The target was an S-protein homolog from Rhododendron.

Target sequence: MSYHTNHVLLLALTLMAMHQSPVAKSVTLAIGSVFIFNQVPGPLNIHCQSDHKDFGPRTLPPFDVLEWNVSIVIGKTEVYSCDMSSGNLHGRFDLFDSRTDWNTERCGIKNFDCSWKVAEDGVFLFSAKKGDYVVQYPWSK

Starting nanobody, numbered sequentially along the chain: QVQLVESGGGLVQAGGSLRLSCAASGFEYPPIIAAWYRQAPGKEREWVAAIDVKSGSTKYADSVKGRFTISRDNAKNTVYLQMNSLKPEDTAVYYCYVFGARAYWGQGTQVTVSA

The two are predicted to dock like this:
Amino acid sequence: MSYHTNHVLLLALTLMAMHQSPVAKSVTLAIGSVFIFNQVPGPLNIHCQSDHKDFGPRTLPPFDVLEWNVSIVIGKTEVYSCDMSSGNLHGRFDLFDSRTDWNTERCGIKNFDCSWKVAEDGVFLFSAKKGDYVVQYPWSK
Amino acid sequence: QVQLVESGGGLVQAGGSLRLSCAASGFEYPPIIAAWYRQAPGKEREWVAAIDVKSGSTKYADSVKGRFTISRDNAKNTVYLQMNSLKPEDTAVYYCYVFGARAYWGQGTQVTVSA
């Protein structure tokens, strides 16, 4: 009986085990969070969704936050759009776009999250460069 | 690294009082809101009270108005929740929350109000 035959069988079983292992086929480039903070004086009606995820309609009281995790994955595009209203204020805004927001210029997903502040005078995004919130969208007329 | 440490929870009889504290440290950017949330067993987490760090303006959930008072000591970076006239339905884990460049959450402190 050849030791070579036993070696080949052992290698085949090892390779089959490694082939069956749940090795991730997707590569995650960055992980972060989206935060949406309500700074309007009344309740904020909000409905955020992408092609793959729908959070459903929510109502945020003043000072409340909606948050979720996001990942930048090779070969995947993800855009979250949110419908918002409070009293006469309304609009639909893109608050995360995996193609543009994972670097530090709009959202700092590596070291900084996409942090949105929703106020009476607009929709603001935190800028680490300025150390403060900067208006990104006006409300719809 | 940001740390939020709650204290002051415990067991108290209905009608009693407790004062919660949340000591905050490690912020790279100044916070804009500090708040308390609570979560009762089997329920969703709910907002309780908030204070604007600069103005001192406060807001309360209807269920706690007139009974709870949020305050902040800026020199100590500490936010407080004074809870008076406690009811069994106030039983929950209370979480400190701070929003600034992002949201930060404390570990929670248990409050139990016996009938």
């Amino acid at each position: 009986m050849s030791y070579h035959t036993n070696h080949v069988l052992l290698l085949a079983l090892t390779l089959m085990a490694m082939h069956q292992s749940p090795v991730a086929k997707s590569v995650t480039l960055a992980i972060g969070s989206v935060f949406i903070f309500n700074q309007v004086p009344g309740p904020l009606n909000i409905h955020c969704q992408s092609d793959h995820k729908d959070f459903g309609p929510r109502t945020l009281p003043p000072f409340d936050v909606l948050e979720w995790n996001v990942s930048i994955v090779i070969g995947k595009t993800e855009v979250y759009s949110c419908d918002m209203s409070s009293g006469n204020l309304h609009g639909r805004f893109d608050l995360f776009d995996s193609r543009t927001d994972w670097n530090t210029e709009r959202c700092g997903i590596k070291n900084f999250d996409c942090s949105w502040k929703v106020a009476e005078d607009g929709v603001f995004l935190f800028s680490a460069k300025k150390g403060d919130y900067v208006v990104q969208y006006p409300w719809s007329k | 690294q940001v740390q939020l440490v709650e204290s002051g929870g415990g067991l108290v009889q209905a009608g009693g009082s407790l004062r919660l504290s949340c000591a905050a440290s490690g912020f790279e950017y100044p916070p804009i809101i500090a708040a308390w949330y609570r979560q009762a067993p089997g329920k969703e987490r709910e907002w309780v009270a908030a204070i604007d760090v600069k103005s001192g303006s406060t807001k309360y959930a209807d269920s706690v108005k007139g009974r709870f008072t949020i305050s902040r000591d800026n020199a100590k970076n500490t936010v407080y929740l004074q809870m008076n006239s406690l009811k069994p339905e106030d039983t929950a884990v209370y979480y400190c929350y701070v929003f600034g460049a992002r949201a930060y959450w404390g570990q929670g402190t248990q409050v139990t109000v016996s009938a």

All structures and binding effects described here were predicted by computation, and none is an experimental finding.

The first variant, A101L/A103P in CDR3, outperformed the starting design in silico. L101 kept the backbone hydrogen bond to target S115 and the contact with F126, and its longer side chain also rested against S115. P103 stayed on target F35 and reached V65 as well. Fuller nonpolar coverage, perhaps with a stiffer loop, may have outweighed losses elsewhere, including the hydrogen bond from binder Y37 to target D64. The pair became the baseline.

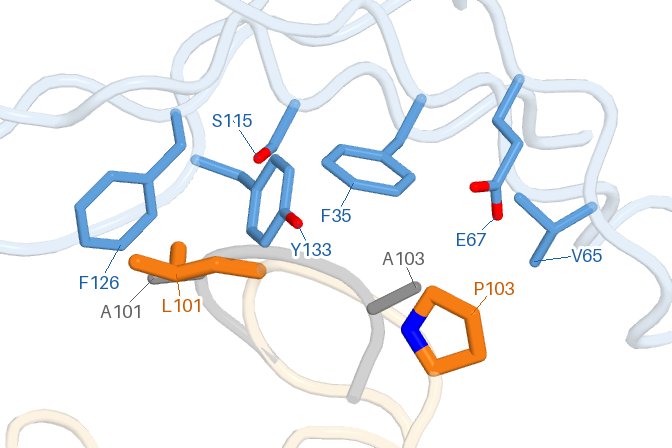
A101L/A103P near target F35, V65, S115 and F126, with old side chains in gray, new ones in orange and target residues in blue. In every panel, a dashed line is a polar contact in that particular model; the text follows the consensus of the predictions, so the two can differ.

Y29I/Y97D was predicted to impair binding severely. In the baseline, Y29 of CDR1 lay against target F126 and G131, while Y97 of CDR3 hydrogen-bonded to the backbone of target F63. The variant could not be placed reliably on the target, so its contacts are unknown. Losing an aromatic ring at either site, or putting a charge near a nonpolar surface, could have been responsible.

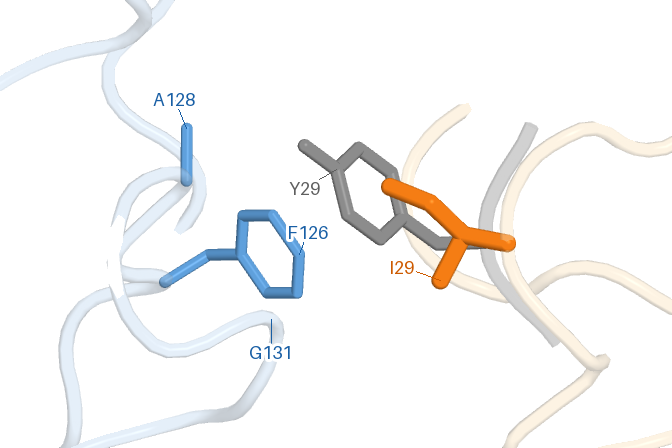
Y29I beside target F126, A128 and G131.

With F99L/G100E in CDR3, the design came out far behind in the prediction. F99 had spanned target F37 and V65, whereas leucine reached only F37. G100 had formed a backbone hydrogen bond to target Y133, which glutamate merely grazed. Binder Y29, I32 and Y97 also lost contacts, suggesting that the disturbance spread beyond the edited pair.

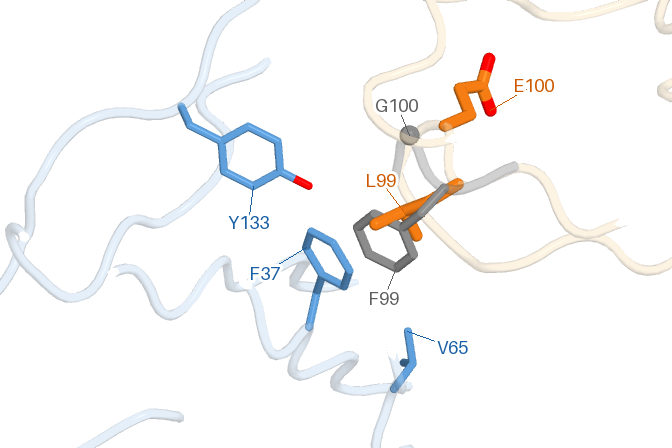
F99L/G100E with target F37, V65 and Y133.

Y29L/D52F underperformed the baseline by a wide margin in silico. Leucine hardly reached target F126 and gave up G131, both of which the tyrosine had covered. In CDR2, F52 settled against target Q39 and F63, where aspartate had only brushed Q39. Neither this nor a salt bridge from binder R102 to target D113 compensated, and binder I32 and L101 lost contacts too. One reading is that an aliphatic side chain at position 29 cannot replace the broad face of a ring.

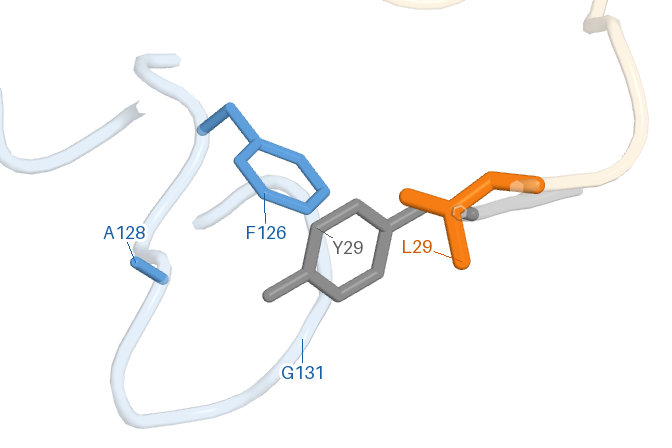
Y29L next to target F126, A128 and G131.

The prediction put D52A/G100R far behind, with no dependable binding geometry. The baseline had only a faint contact between binder D52 and target Q39, along with the backbone hydrogen bond from G100 to target Y133. The edits removed a negative charge from CDR2 and added a long cationic side chain to CDR3, but which mattered more could not be determined.

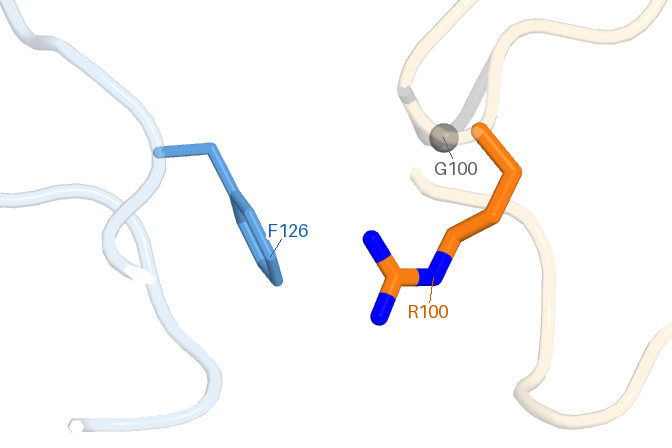
G100R and target F126.

F99Q/G100V was also predicted to impair binding heavily. Q99 still touched target F37 and formed hydrogen bonds to Q39 and Y133, but it abandoned V65. V100 lost the backbone bond to Y133 and only skimmed that residue and S115, while binder Y29 and I32 shed contacts. Polar bonds must pay for the water they displace, so they may have been a poor exchange for a phenyl ring on a hydrophobic patch.

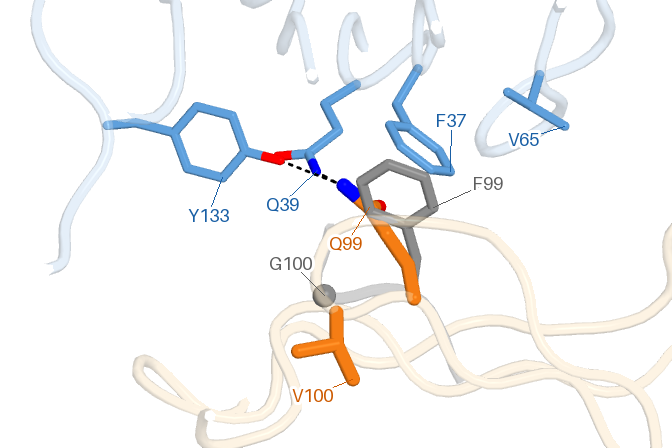
F99Q/G100V among target F37, Q39, V65 and Y133.

I32W/P103Y fell far behind in the prediction. I32 of CDR1 had fitted among target F37, K117 and Y133, and P103 had covered target F35 and V65. No credible complex emerged with large aromatics at both sites. Crowding is a plausible cause, although no new contacts were available to confirm it.

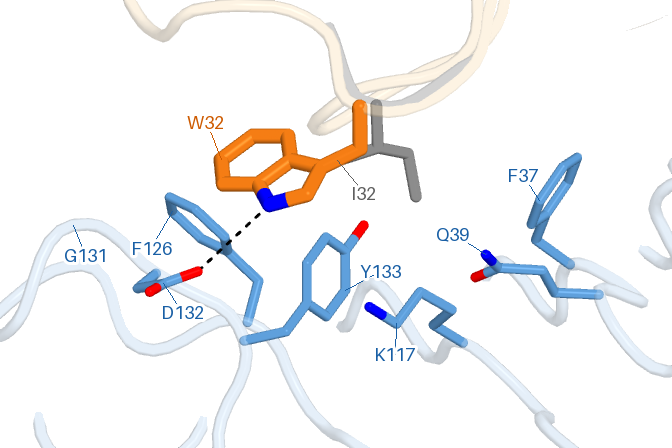
I32W surrounded by target F37, Q39, K117, F126, G131, D132 and Y133.

I32V/I33V, which shortened two adjacent CDR1 side chains, was predicted to improve binding. V32 retained target Y133 but no longer reached F37 or K117, and V33 met target F37 and F63 just as isoleucine had. The contacts do not explain the gain, though smaller β-branched residues may have sat more comfortably against these rings. Both valines were carried into the baseline.

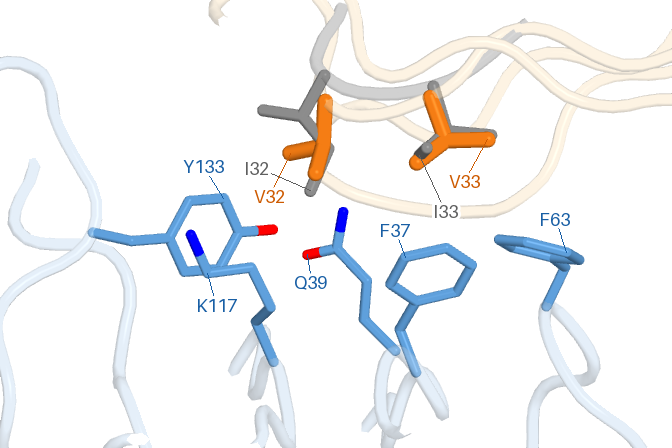
I32V/I33V facing target F37, Q39, F63, K117 and Y133.

At the same positions, V32P/V33P badly underperformed in silico. The valines had engaged target Y133, F37 and F63, but the proline variant had no trustworthy placement. Proline is similar to valine in size, yet it lacks an amide hydrogen and restricts the backbone, so consecutive prolines may have distorted CDR1.

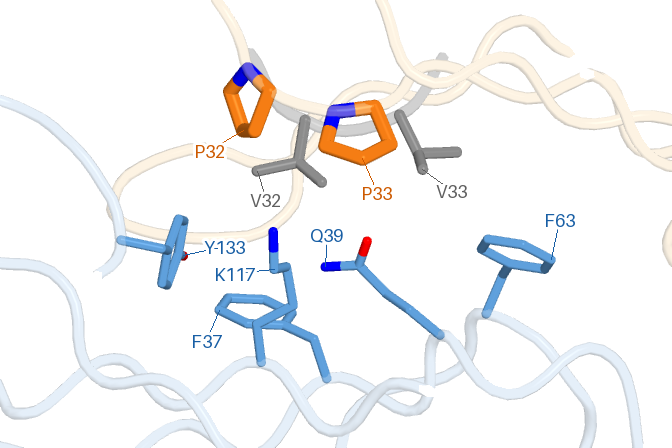
V32P/V33P near target F37, Q39, F63, K117 and Y133.

A34M/G100Q came out ahead in the prediction. CDR1 position 34 had no persistent contact with the target before or after. Q100 only grazed target F126 and Y133 and lacked the glycine's backbone hydrogen bond to Y133, but neighboring L101 now made such a bond, and framework W47 gained contact with target P62. The benefit may therefore have been indirect, through internal packing or a shift of CDR3, and cannot be assigned to either edit. Evidently position 100 did not have to be glycine. This variant became the baseline.

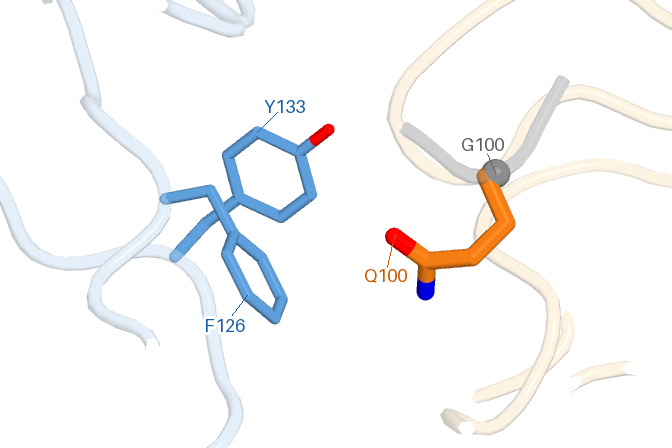
G100Q alongside target F126 and Y133.

D52I/Y97K underperformed that baseline in silico. D52, by now hydrogen-bonded to target Q39, gave way to an isoleucine that leaned on Q39 and F63 without that bond. K97 preserved the tyrosine's hydrogen bond to the target F63 backbone, while binder W47 lost target P62. The missing bond to Q39, or a flexible charged residue in place of a ring, could account for the decline.

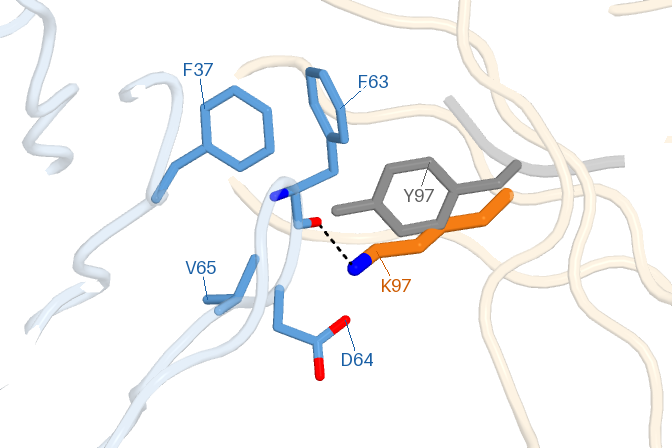
Y97K with target F37, F63, D64 and V65.

For F99L/L101P, the prediction was a large impairment of binding. L99 held target F37 and touched Y133, but again missed V65. P101 kept the backbone hydrogen bonds to target S115 and Y133 and the contact with F126, but no longer rested against S115. Binder Y97 moved onto target V65 and lost its bond to F63. The new interactions, including a bond from binder Y37 to the target D64 backbone, apparently did not offset the poorer fit of CDR3.

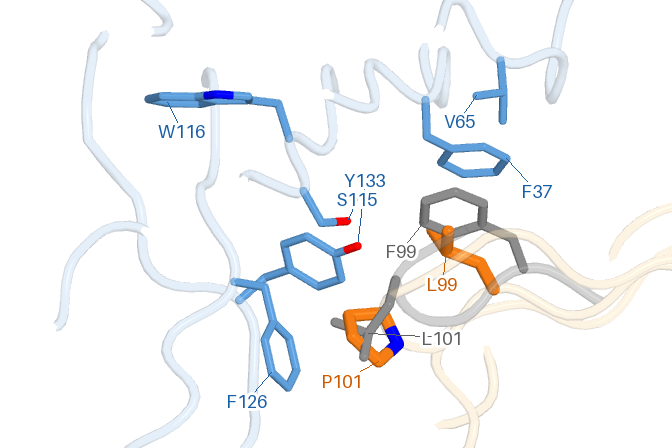
F99L/L101P amid target F37, V65, S115, W116, F126 and Y133.

D52N/F99Y came out far behind in the prediction. Y99 kept the ring contacts with target F37 and V65 and added hydrogen bonds to S115 and the W116 backbone. N52, however, lost the aspartate's bond to target Q39, and binder W47 slipped off target P62. These losses, or the cost of burying a hydroxyl at position 99, may have dominated, but the contacts do not readily explain so large a drop.

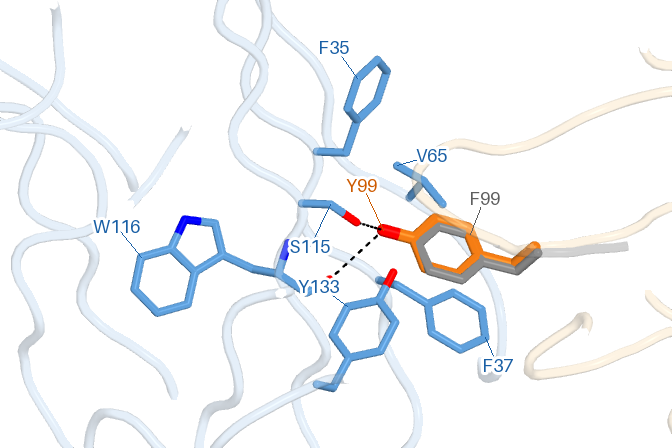
F99Y near target F35, F37, V65, S115, W116 and Y133.

K54D/Y97F was predicted to impair binding. K54 in CDR2 had formed a salt bridge with target D132, and aspartate, which shares that residue's charge, made no lasting contact. F97 lay against target F37 but had no hydroxyl to donate to the F63 backbone. Each edit thus removed a specific polar interaction, and either could have contributed.

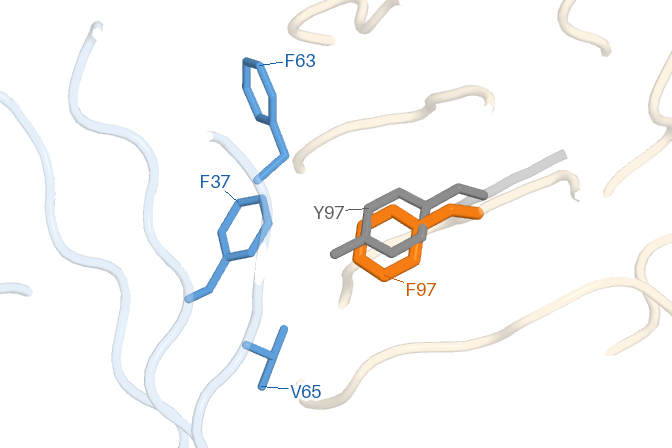
Y97F beside target F37, F63 and V65.

P30E/S55T performed about the same as the baseline in silico. Neither position 30 in CDR1 nor position 55 in CDR2 engaged the target consistently, before or after, which probably explains the tolerance. The edits were not carried forward.

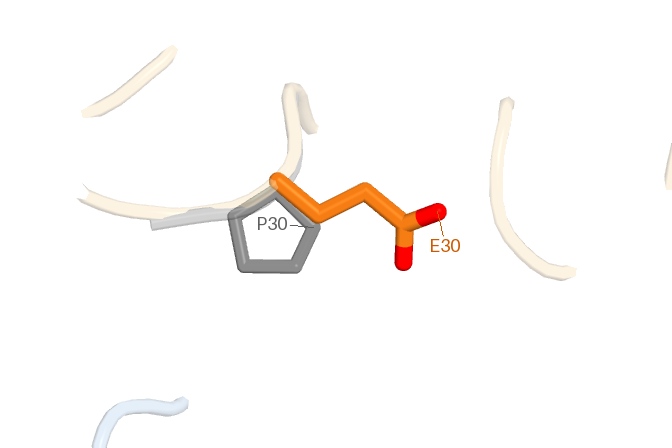
P30E, with no target residue close enough to be drawn.

V32I/P103T markedly underperformed in silico. The restored isoleucine touched only target Y133, as valine had, so its extra carbon brought no new partner. T103 retained target V65 but lost F35, and binder W47 lost target P62. The loss of proline's nonpolar ring and backbone constraint is a likely contributor, although the reversal at position 32 may also have counted.

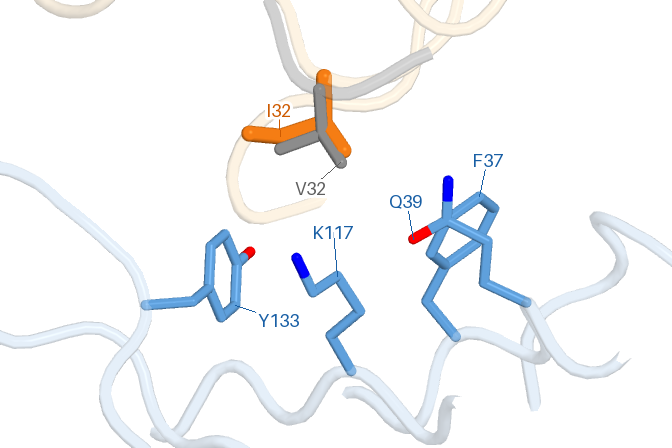
V32I with target F37, Q39, K117 and Y133.

A50Y/Y97F came out behind in the prediction. Y50 in CDR2 contacted target F63, as alanine already had, while binder V33 lost F63 and W47 lost target P62, suggesting that the larger ring displaced its neighbors. F97 again exchanged the hydrogen bond to the F63 backbone for contact with target F37. A decline in both variants carrying Y97F is consistent with a useful role for the hydroxyl.

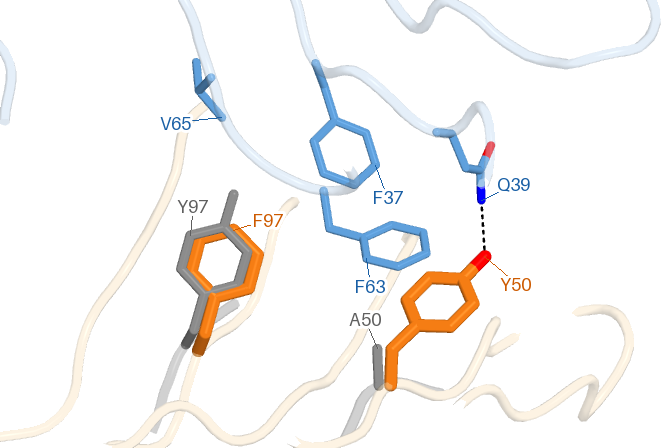
A50Y/Y97F around target F37, Q39, F63 and V65.

V33Y/A50I was predicted to impair binding substantially. Y33 kept target F37 and F63 and added both contact and a hydrogen bond with Q39, while I50 remained on F63. However, binder D52 lost its own bond to Q39, and W47 parted from both target P62 and F63. The added bulk seems to have competed for surface that smaller residues had shared well.

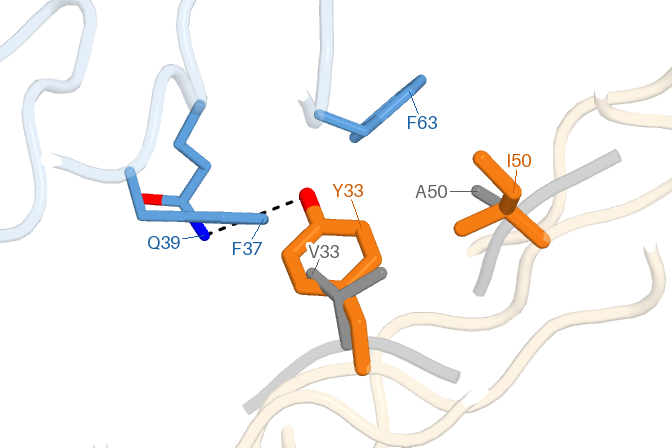
V33Y/A50I facing target F37, Q39 and F63.

The best design overall carried I32V/I33V/A34M/G100Q/A101L/A103P. It far outperformed the starting nanobody in silico, and its interface was modelled with confidence.

Final sequence: QVQLVESGGGLVQAGGSLRLSCAASGFEYPPVVMAWYRQAPGKEREWVAAIDVKSGSTKYADSVKGRFTISRDNAKNTVYLQMNSLKPEDTAVYYCYVFQLRPYWGQGTQVTVSA

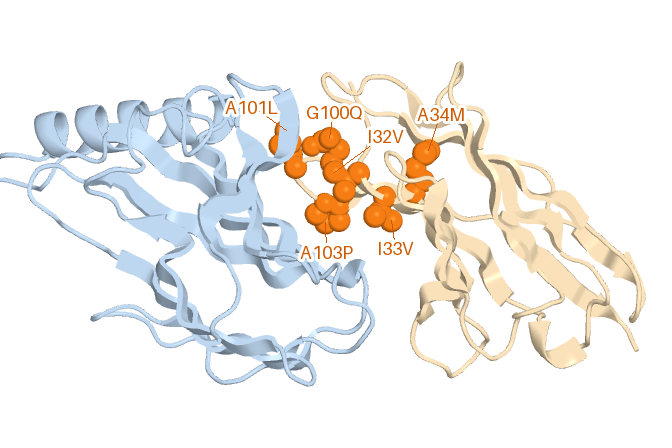
The final complex, with the target in pale blue, the binder in pale orange and the side chains that differ from the start as orange spheres.

Against this target, the predictions favored close nonpolar coverage of an aromatic-rich strand surface. CDR3 supplied much of it, with phenylalanine at 99 across target F37 and V65, leucine at 101 against target S115 and F126, and proline at 103 over target F35 and V65, with binder R102 also on F35. In CDR1, the preference was for tyrosine at 29 against target F126 and G131 and for compact valines at 32 and 33 against target Y133, F37 and F63. A small residue at 50 appeared to leave room for binder V33, W47 and K59 around target F63.

The favored polar anchors were binder D52 to target Q39, K54 to target D132, the Y97 hydroxyl to the target F63 backbone, and the L101 backbone to target S115 and Y133. Methionine at 34 and glutamine at 100 were favored as a pair despite little direct contact, while positions 30 and 55 tolerated the edits tried.

The predictions argued against large aromatics at 32, 33, 50 or 103, consecutive prolines in CDR1, replacing Y29, F99 or L101, and giving up an established polar anchor for extra nonpolar contact. Because every variant combined two edits, these preferences remain inferences about individual positions. Added contacts often accompanied a poorer predicted result, particularly when neighboring residues lost theirs.